The starting design is a nanobody that sits against a short helix and nearby loops of its target, a methyltransferase domain family protein from the Parcubacteria group. Every structure and binding effect here is computed, not measured.

Target: MTNFTYEIKDLEAMSKANNYHNWVFDELKNFLGEKVAEIGAGNGNFSAFLLQSPNIKKLISVEPDKDICILYQQNISDSRAEIVNGFLGDIKDNYSNSFNSITYVNVLEHVADDKKELSYVYDCLKDEGRICIFVPALPFLYSEHDKSIGHFRRYTKKRLRKLLEESGFVVEKIKYFDIVGIFTWFMVYKILKMKPKPGNVSFYDKLIIPILRTIEQFIPLPVGKSLIAIGKKFNK

Starting binder: QVQLVESGGGLVQAEGSLRLSCLVSGDIGSVYVTGWYRQAPGKQREFVARILDETFISYADSVRGRFTISKDNSKKTLYLQMGSLQPEDTAVYYCRLATLLIYWGQGTQVTVSS

Structure prediction before any mutation:
Amino acid sequence: MTNFTYEIKDLEAMSKANNYHNWVFDELKNFLGEKVAEIGAGNGNFSAFLLQSPNIKKLISVEPDKDICILYQQNISDSRAEIVNGFLGDIKDNYSNSFNSITYVNVLEHVADDKKELSYVYDCLKDEGRICIFVPALPFLYSEHDKSIGHFRRYTKKRLRKLLEESGFVVEKIKYFDIVGIFTWFMVYKILKMKPKPGNVSFYDKLIIPILRTIEQFIPLPVGKSLIAIGKKFNK
Amino acid sequence: QVQLVESGGGLVQAEGSLRLSCLVSGDIGSVYVTGWYRQAPGKQREFVARILDETFISYADSVRGRFTISKDNSKKTLYLQMGSLQPEDTAVYYCRLATLLIYWGQGTQVTVSS
Repeated sequence: MTNFTYEIKDLEAMSKANNYHNWVFDELKNFLGEKVAEIGAGNGNFSAFLLQSPNIKKLISVEPDKDICILYQQNISDSRAEIVNGFLGDIKDNYSNSFNSITYVNVLEHVADDKKELSYVYDCLKDEGRICIFVPALPFLYSEHDKSIGHFRRYTKKRLRKLLEESGFVVEKIKYFDIVGIFTWFMVYKILKMKPKPGNVSFYDKLIIPILRTIEQFIPLPVGKSLIAIGKKFNK
Repeated sequence: QVQLVESGGGLVQAEGSLRLSCLVSGDIGSVYVTGWYRQAPGKQREFVARILDETFISYADSVRGRFTISKDNSKKTLYLQMGSLQPEDTAVYYCRLATLLIYWGQGTQVTVSS
């Protein structure tokens, strides 16, 4: 296996991007119910933002790496939260028709067969339950960086809508997220092939993201670095 | 950049002992899980031992009681003391470090002759 040479500083800087993660959480928060599954929880960085919701009574975080699950347990002490070592497919039979919401935040792009994955989601959701997705957008932005961190793809609105509809979901929301990030990603990673520095990520998060978030909540933009999608399992 | 360099492998007779070391270089922060995995010829890589700190240590059933994992934070070195070695312990042993990222060493060969 090729030694992973991507700089740990880039990921450490993103883990401290509180305004960015709060923006993602706020886009999802009104679609979360009482019992939530978080797929690909990692060490609990985004789980902490989900647990800001007072509506959540139980969070099942699912993470396939046992060592990372141990880190999750060090980071997350909320009594509502439980970490499960595995993939959704491994545990789905224990959770048939069980969740109000299932989240895929920066996860689905790592899944080789995303359609099969969504069939598991459909089976695990209650009637009227929701899948909440946050993924990289715009396939032309696909770069060596994406490949190096294990992304199979970046999504289009059309592809993501089709995936949801073919999996039995009604699309309640699908929008681009972070238009300024297109320019930053393109210049830094694709054209200049530079590596971000922690100071630059912190500056972007502290100064640019709050402004961009304010603008984007009022003016739906035609493109963005990421996509947010909400699909609902229809009870009829 | 983070690098893991294993050492201490070699040829040993059954019932013998070896001590593996894994030197960690680079900035890894203060909270991480480290461990050892092994891969025998024709088999999948399998878990051997992991350590978060002195109070949080796990072993695979096949090595419990024979192997001891430890680490020295001041030397940035992970250790695996292997005792009562058997031919089925023959494998390439890999050091692994988990934080936000997963890091692997290149491996060190352990061969146990009968």

Numbering runs sequentially along each chain. The binder's Arg50 (CDR2) and Arg96 (CDR3) form salt bridges with target Asp67, and Arg96 also pairs with Asp65. Framework Tyr37 hydrogen-bonds to Asp67. Binder Val33, Leu52 and Phe56 cover the helix from Asp67 to Gln74, while CDR3 residues 100 to 103 meet target Ile8, Leu11, Glu12 and Ile68. Each trial mutates the parent, the best design so far.

Trial 1. If we introduce R50H, A98Y, L101I and I102M, should we expect the binder to improve?

Result: No, expect a large decline. The variant cannot be placed reliably. Histidine probably gives up the salt bridge to target Asp67, and tyrosine may crowd the helix that binder Ala98 only grazes, but the four effects cannot be separated.

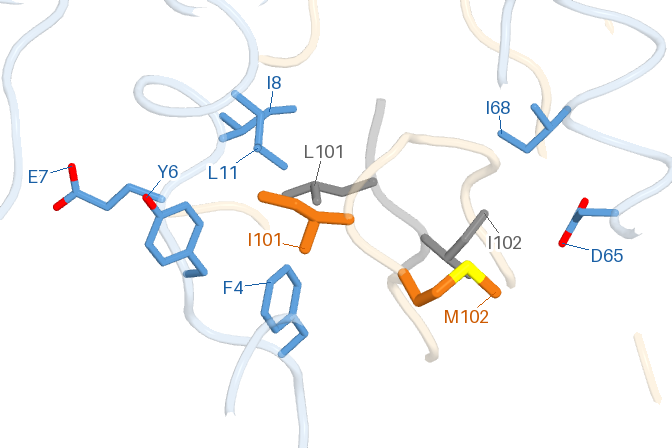
L101I and I102M laid onto the parent's pose, with old side chains gray, new ones orange, and target residues, including Ile8, Leu11 and Ile68, blue. These views use one predicted model apiece and draw its polar contacts as dashes; the text follows the consensus of the predictions, so the two can differ.

Trial 2. Do L52M and F56L in CDR2 improve recognition of the target?

Result: No, predicted recognition worsens. Methionine keeps the contact with target Gln74, but leucine loses phenylalanine's hold on Ile70, a plausible cost. In CDR3, Ile102 gains target Ile8 while Leu101 loses Leu11.

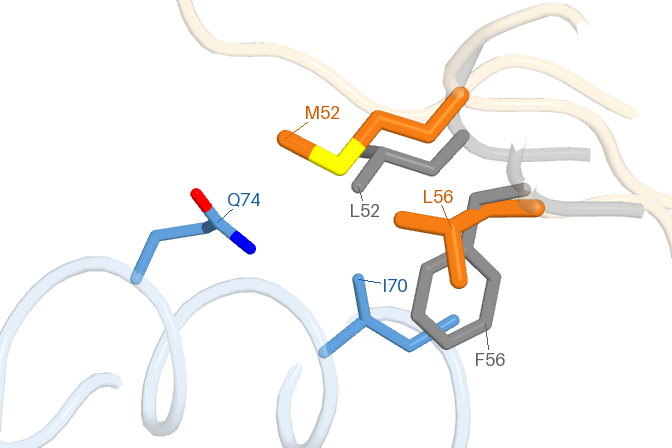
L52M and F56L beside target Ile70 and Gln74.

Trial 3. True or false: the variant with L52I and R96Y binds less tightly than the parent.

Result: True, it is predicted to bind far less tightly. No dependable pose emerges. Neutral tyrosine cannot replace arginine's salt bridges to target Asp65 and Asp67, the likeliest cause, although reshaping the side chain against Gln74 may contribute.

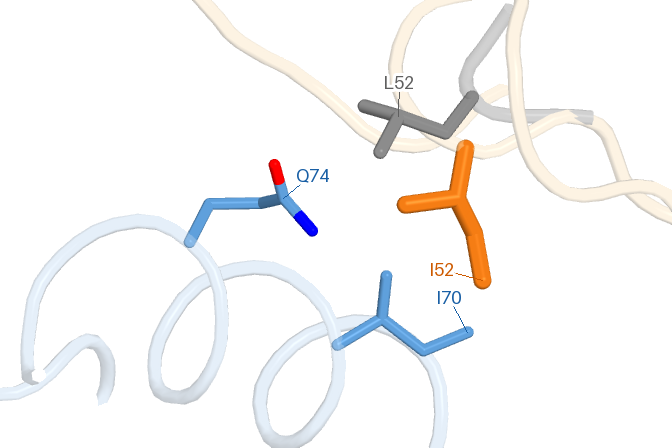
L52I laid onto the parent's pose near target Ile70 and Gln74.

Trial 4. Could you say whether R50E with I102L tends to improve or spoil binding?

Result: It spoils predicted binding badly. The binder's placement becomes uncertain. Glutamate puts a negative charge where arginine pairs with target Asp67, presumably turning attraction into repulsion. The milder swap beside target Ile68 is not tested separately.

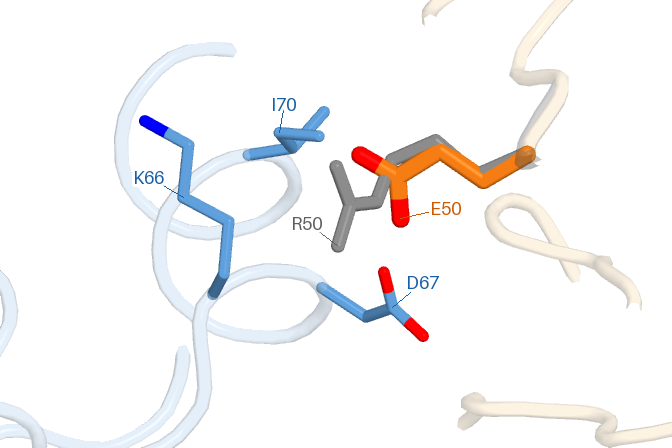
R50E laid onto the parent's pose near target Lys66, Asp67 and Ile70.

Trial 5. May I ask whether L101R is bad news for binding?

Result: Yes, the prediction is bad news. This CDR3 leucine rests against target Ile8 and Leu11, whereas arginine finds no lasting partner. In this pose, hydrophobic contact seems to be lost for nothing in return.

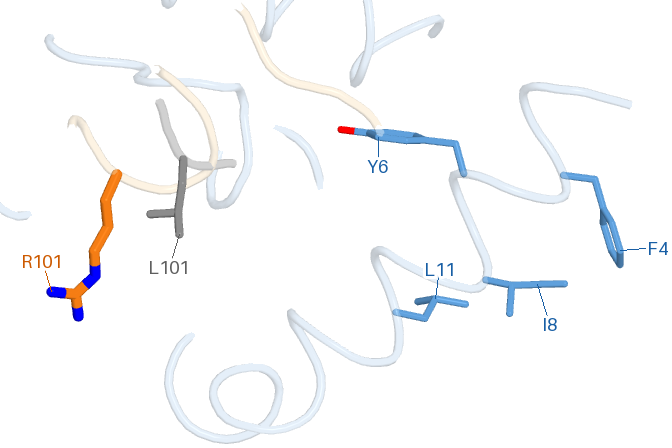
L101R with target Ile8 and Leu11.

Trial 6. Should we expect improvement from D27N, R96I, A98G and Y103F?

Result: No, expect a steep decline. There is no trustworthy pose to inspect, but isoleucine offers no charge to target Asp65 and Asp67. That probably matters more than trimming binder Ala98 or altering Asp27 and Tyr103, both near target Ile8.

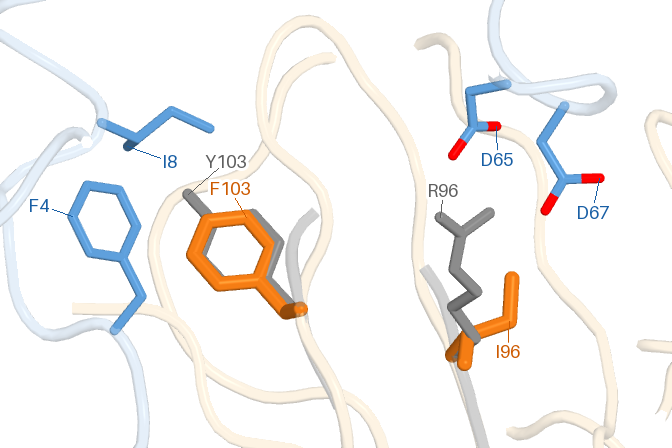
R96I and Y103F laid onto the parent's pose near target Ile8, Asp65 and Asp67.

Trial 7. Does T99G in CDR3 confer better recognition?

Result: Yes, predicted recognition improves, and this variant becomes the parent. Threonine only brushes target Ile8, Ile68 and Leu71, and glycine still brushes the latter two. The pose shifts, with binder Leu100 leaving target Glu12 and binder Leu101 leaving Leu11. These contacts do not explain the gain; glycine may let the loop adopt a more comfortable shape.

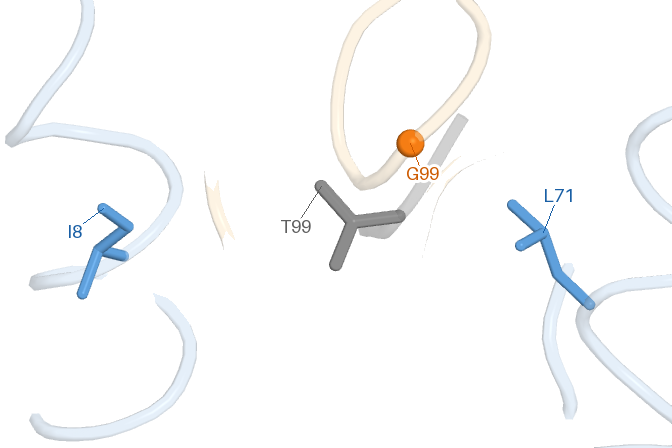
T99G beside target Ile8 and Leu71.

Trial 8. True or false: combining R50S, R96K, L101F and Y103F weakens binding.

Result: True, modelled binding is weaker. Lysine keeps the salt bridges to target Asp65 and Asp67, but serine offers Asp67 only a hydrogen bond. As the pose shifts, binder position 101 trades target Glu7 for Leu11 and Ile149, and position 103 trades Phe4 for Ile8. New packing against target Lys66, Ile68 and Gln74 may be too little to repay the loss of Arg50.

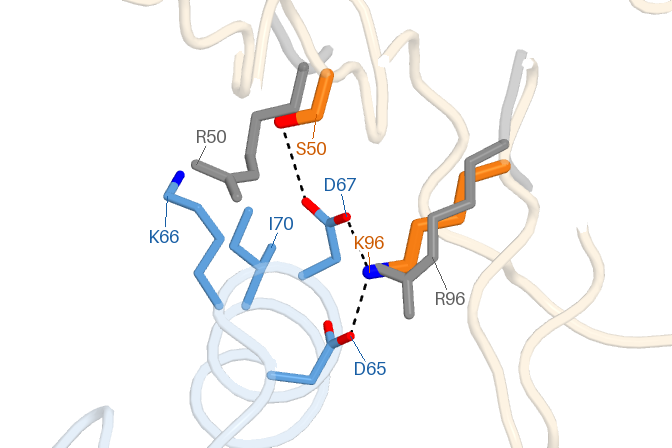
R50S and R96K with target Asp65, Lys66 and Asp67.

Trial 9. Would you expect A98P with L101K to improve or spoil binding?

Result: The pair is predicted to spoil it severely, leaving no convincing pose. Proline may distort the CDR3 backbone beside target Asp67 and Ile68, while lysine replaces a leucine lying against target Glu7. Either could contribute.

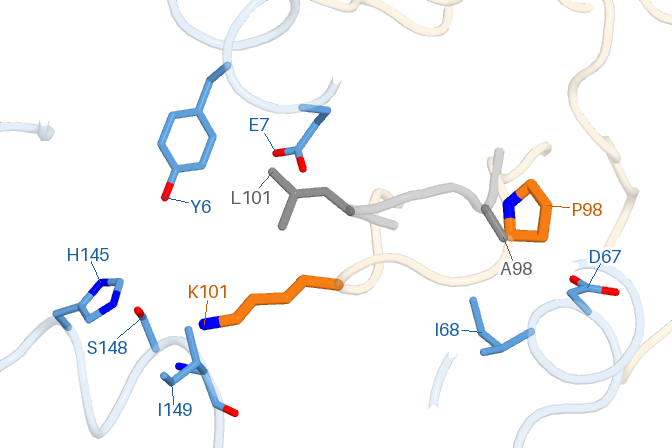
A98P and L101K laid onto the parent's pose near target Glu7, Asp67 and Ile68.

Trial 10. Are S58D and L100D bad news for the binder?

Result: No, they are good news for predicted binding, and both carry forward. CDR2 position 58 has no stable target contact before or after, and CDR3 position 100 gives up target Asp10 and Leu11. The binder resettles, bringing its Leu101 against target Glu12. Neither aspartate holds the target, so the benefit may be indirect.

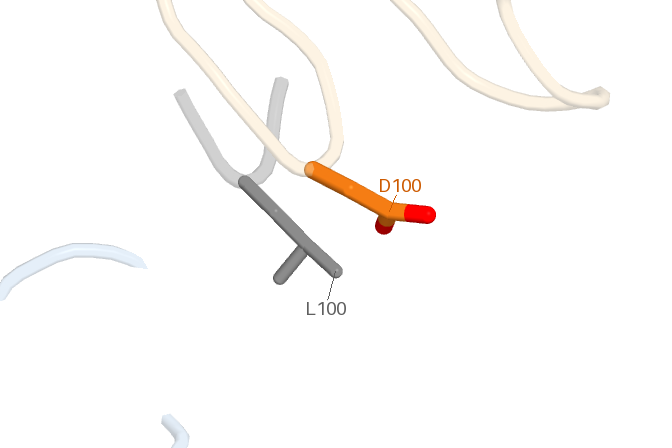
L100D, with the old binder laid onto the new pose and no target residue near enough to draw.

Trial 11. If we introduce F56I, should the binder improve?

Result: No, expect a large decline. The parent's aromatic ring lies against target Ile70, and with the smaller, branched isoleucine the binder has no reliable placement. This parent appears to depend on the ring's fit.

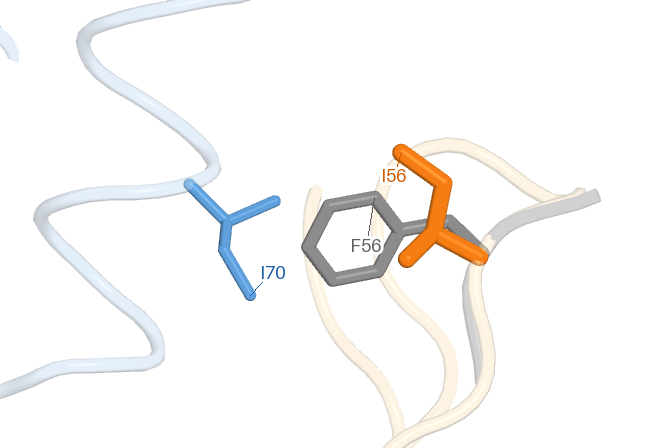
F56I laid onto the parent's pose beside target Ile70.

Trial 12. Do L52I and G99S improve recognition?

Result: No, computed recognition worsens. Binder position 52 moves from target Gln74 to Ile70, while serine, like glycine, only skims the target. Losing the Gln74 contact or glycine's backbone freedom could account for the drop.

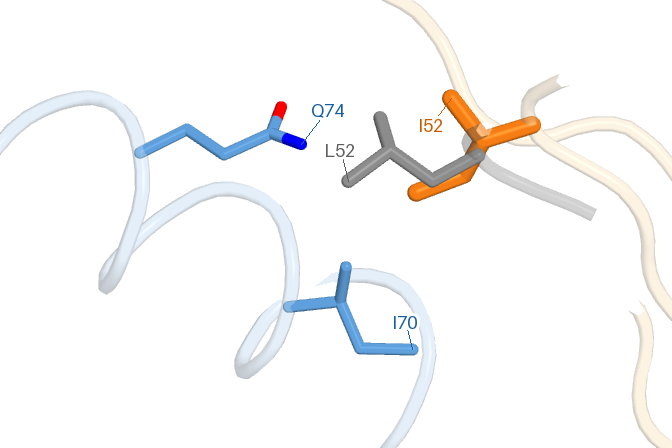
L52I with target Ile70 and Gln74.

Trial 13. True or false: V33Y, R50N, R96K and Y103G together loosen binding.

Result: True, predicted binding is much looser, and the pose is unresolved. Tyrosine may be too bulky where CDR1 Val33 fits against target Asp67, Ile70 and Leu71, and asparagine cannot keep Arg50's salt bridge. The part played by the CDR3 mutations is unclear.

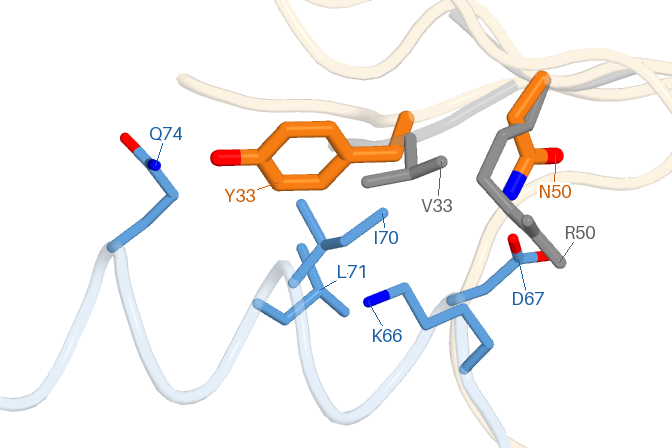
V33Y and R50N laid onto the parent's pose near target Asp67, Ile70 and Leu71.

Trial 14. Could you say whether S30G, F56I, A98V and L101R together improve or spoil binding?

Result: They improve predicted binding, and all are kept. Valine presses against target Asp67 and Ile68, plausibly filling space that alanine leaves open. In a shifted pose, binder position 101 exchanges target Ile8 and Glu12 for Lys9, Ile56 retains target Ile70, and position 30 still has no steady partner. Binder Val31 gains target Leu71 and Arg50 gains Ile70, while Ile102 loses Ile68. F56I and L101R each hurt earlier parents alone, so their effects seem to depend on context, and no single mutation can take the credit.

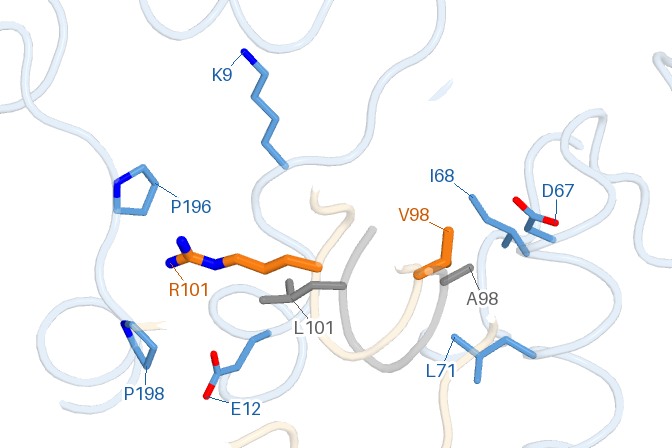
A98V and L101R with target Lys9, Glu12, Asp67 and Ile68.

The best design overall carries S30G, F56I, S58D, A98V, T99G, L100D and L101R. It is predicted to be far better than the start, with moderate confidence in its modelled interface.

Final binder: QVQLVESGGGLVQAEGSLRLSCLVSGDIGGVYVTGWYRQAPGKQREFVARILDETIIDYADSVRGRFTISKDNSKKTLYLQMGSLQPEDTAVYYCRLVGDRIYWGQGTQVTVSS

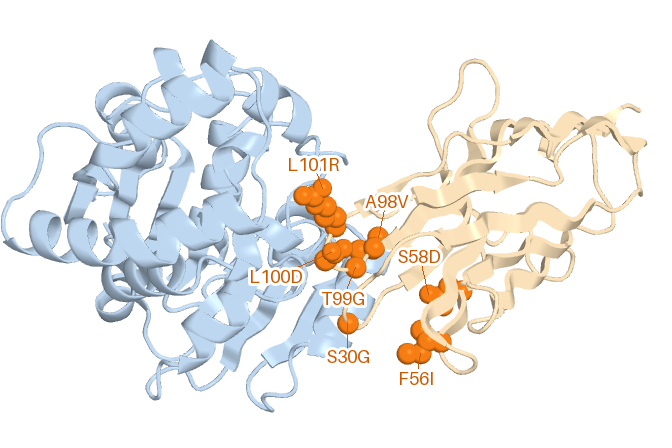
The final complex, with the target pale blue, the binder pale orange and side chains that differ from the start as orange spheres.

The predictions favor a binder that meets target Asp65 and Asp67 with positive charge: arginines at 50 and 96, supported by Tyr37's hydrogen bond. Every variant replacing either arginine fares worse, though always alongside other mutations. Along the target helix, they favor compact hydrophobic side chains at binder Val31, Val33, Leu52 and Val98, plus one at 56 that stays against target Ile70. Glycine suits position 99, while Ile56 and Arg101 are supported only in the final combination. They argue against neutral or acidic replacements for Arg50 and Arg96 and, more tentatively, against bulky rings at 33 or 98 and proline at 98.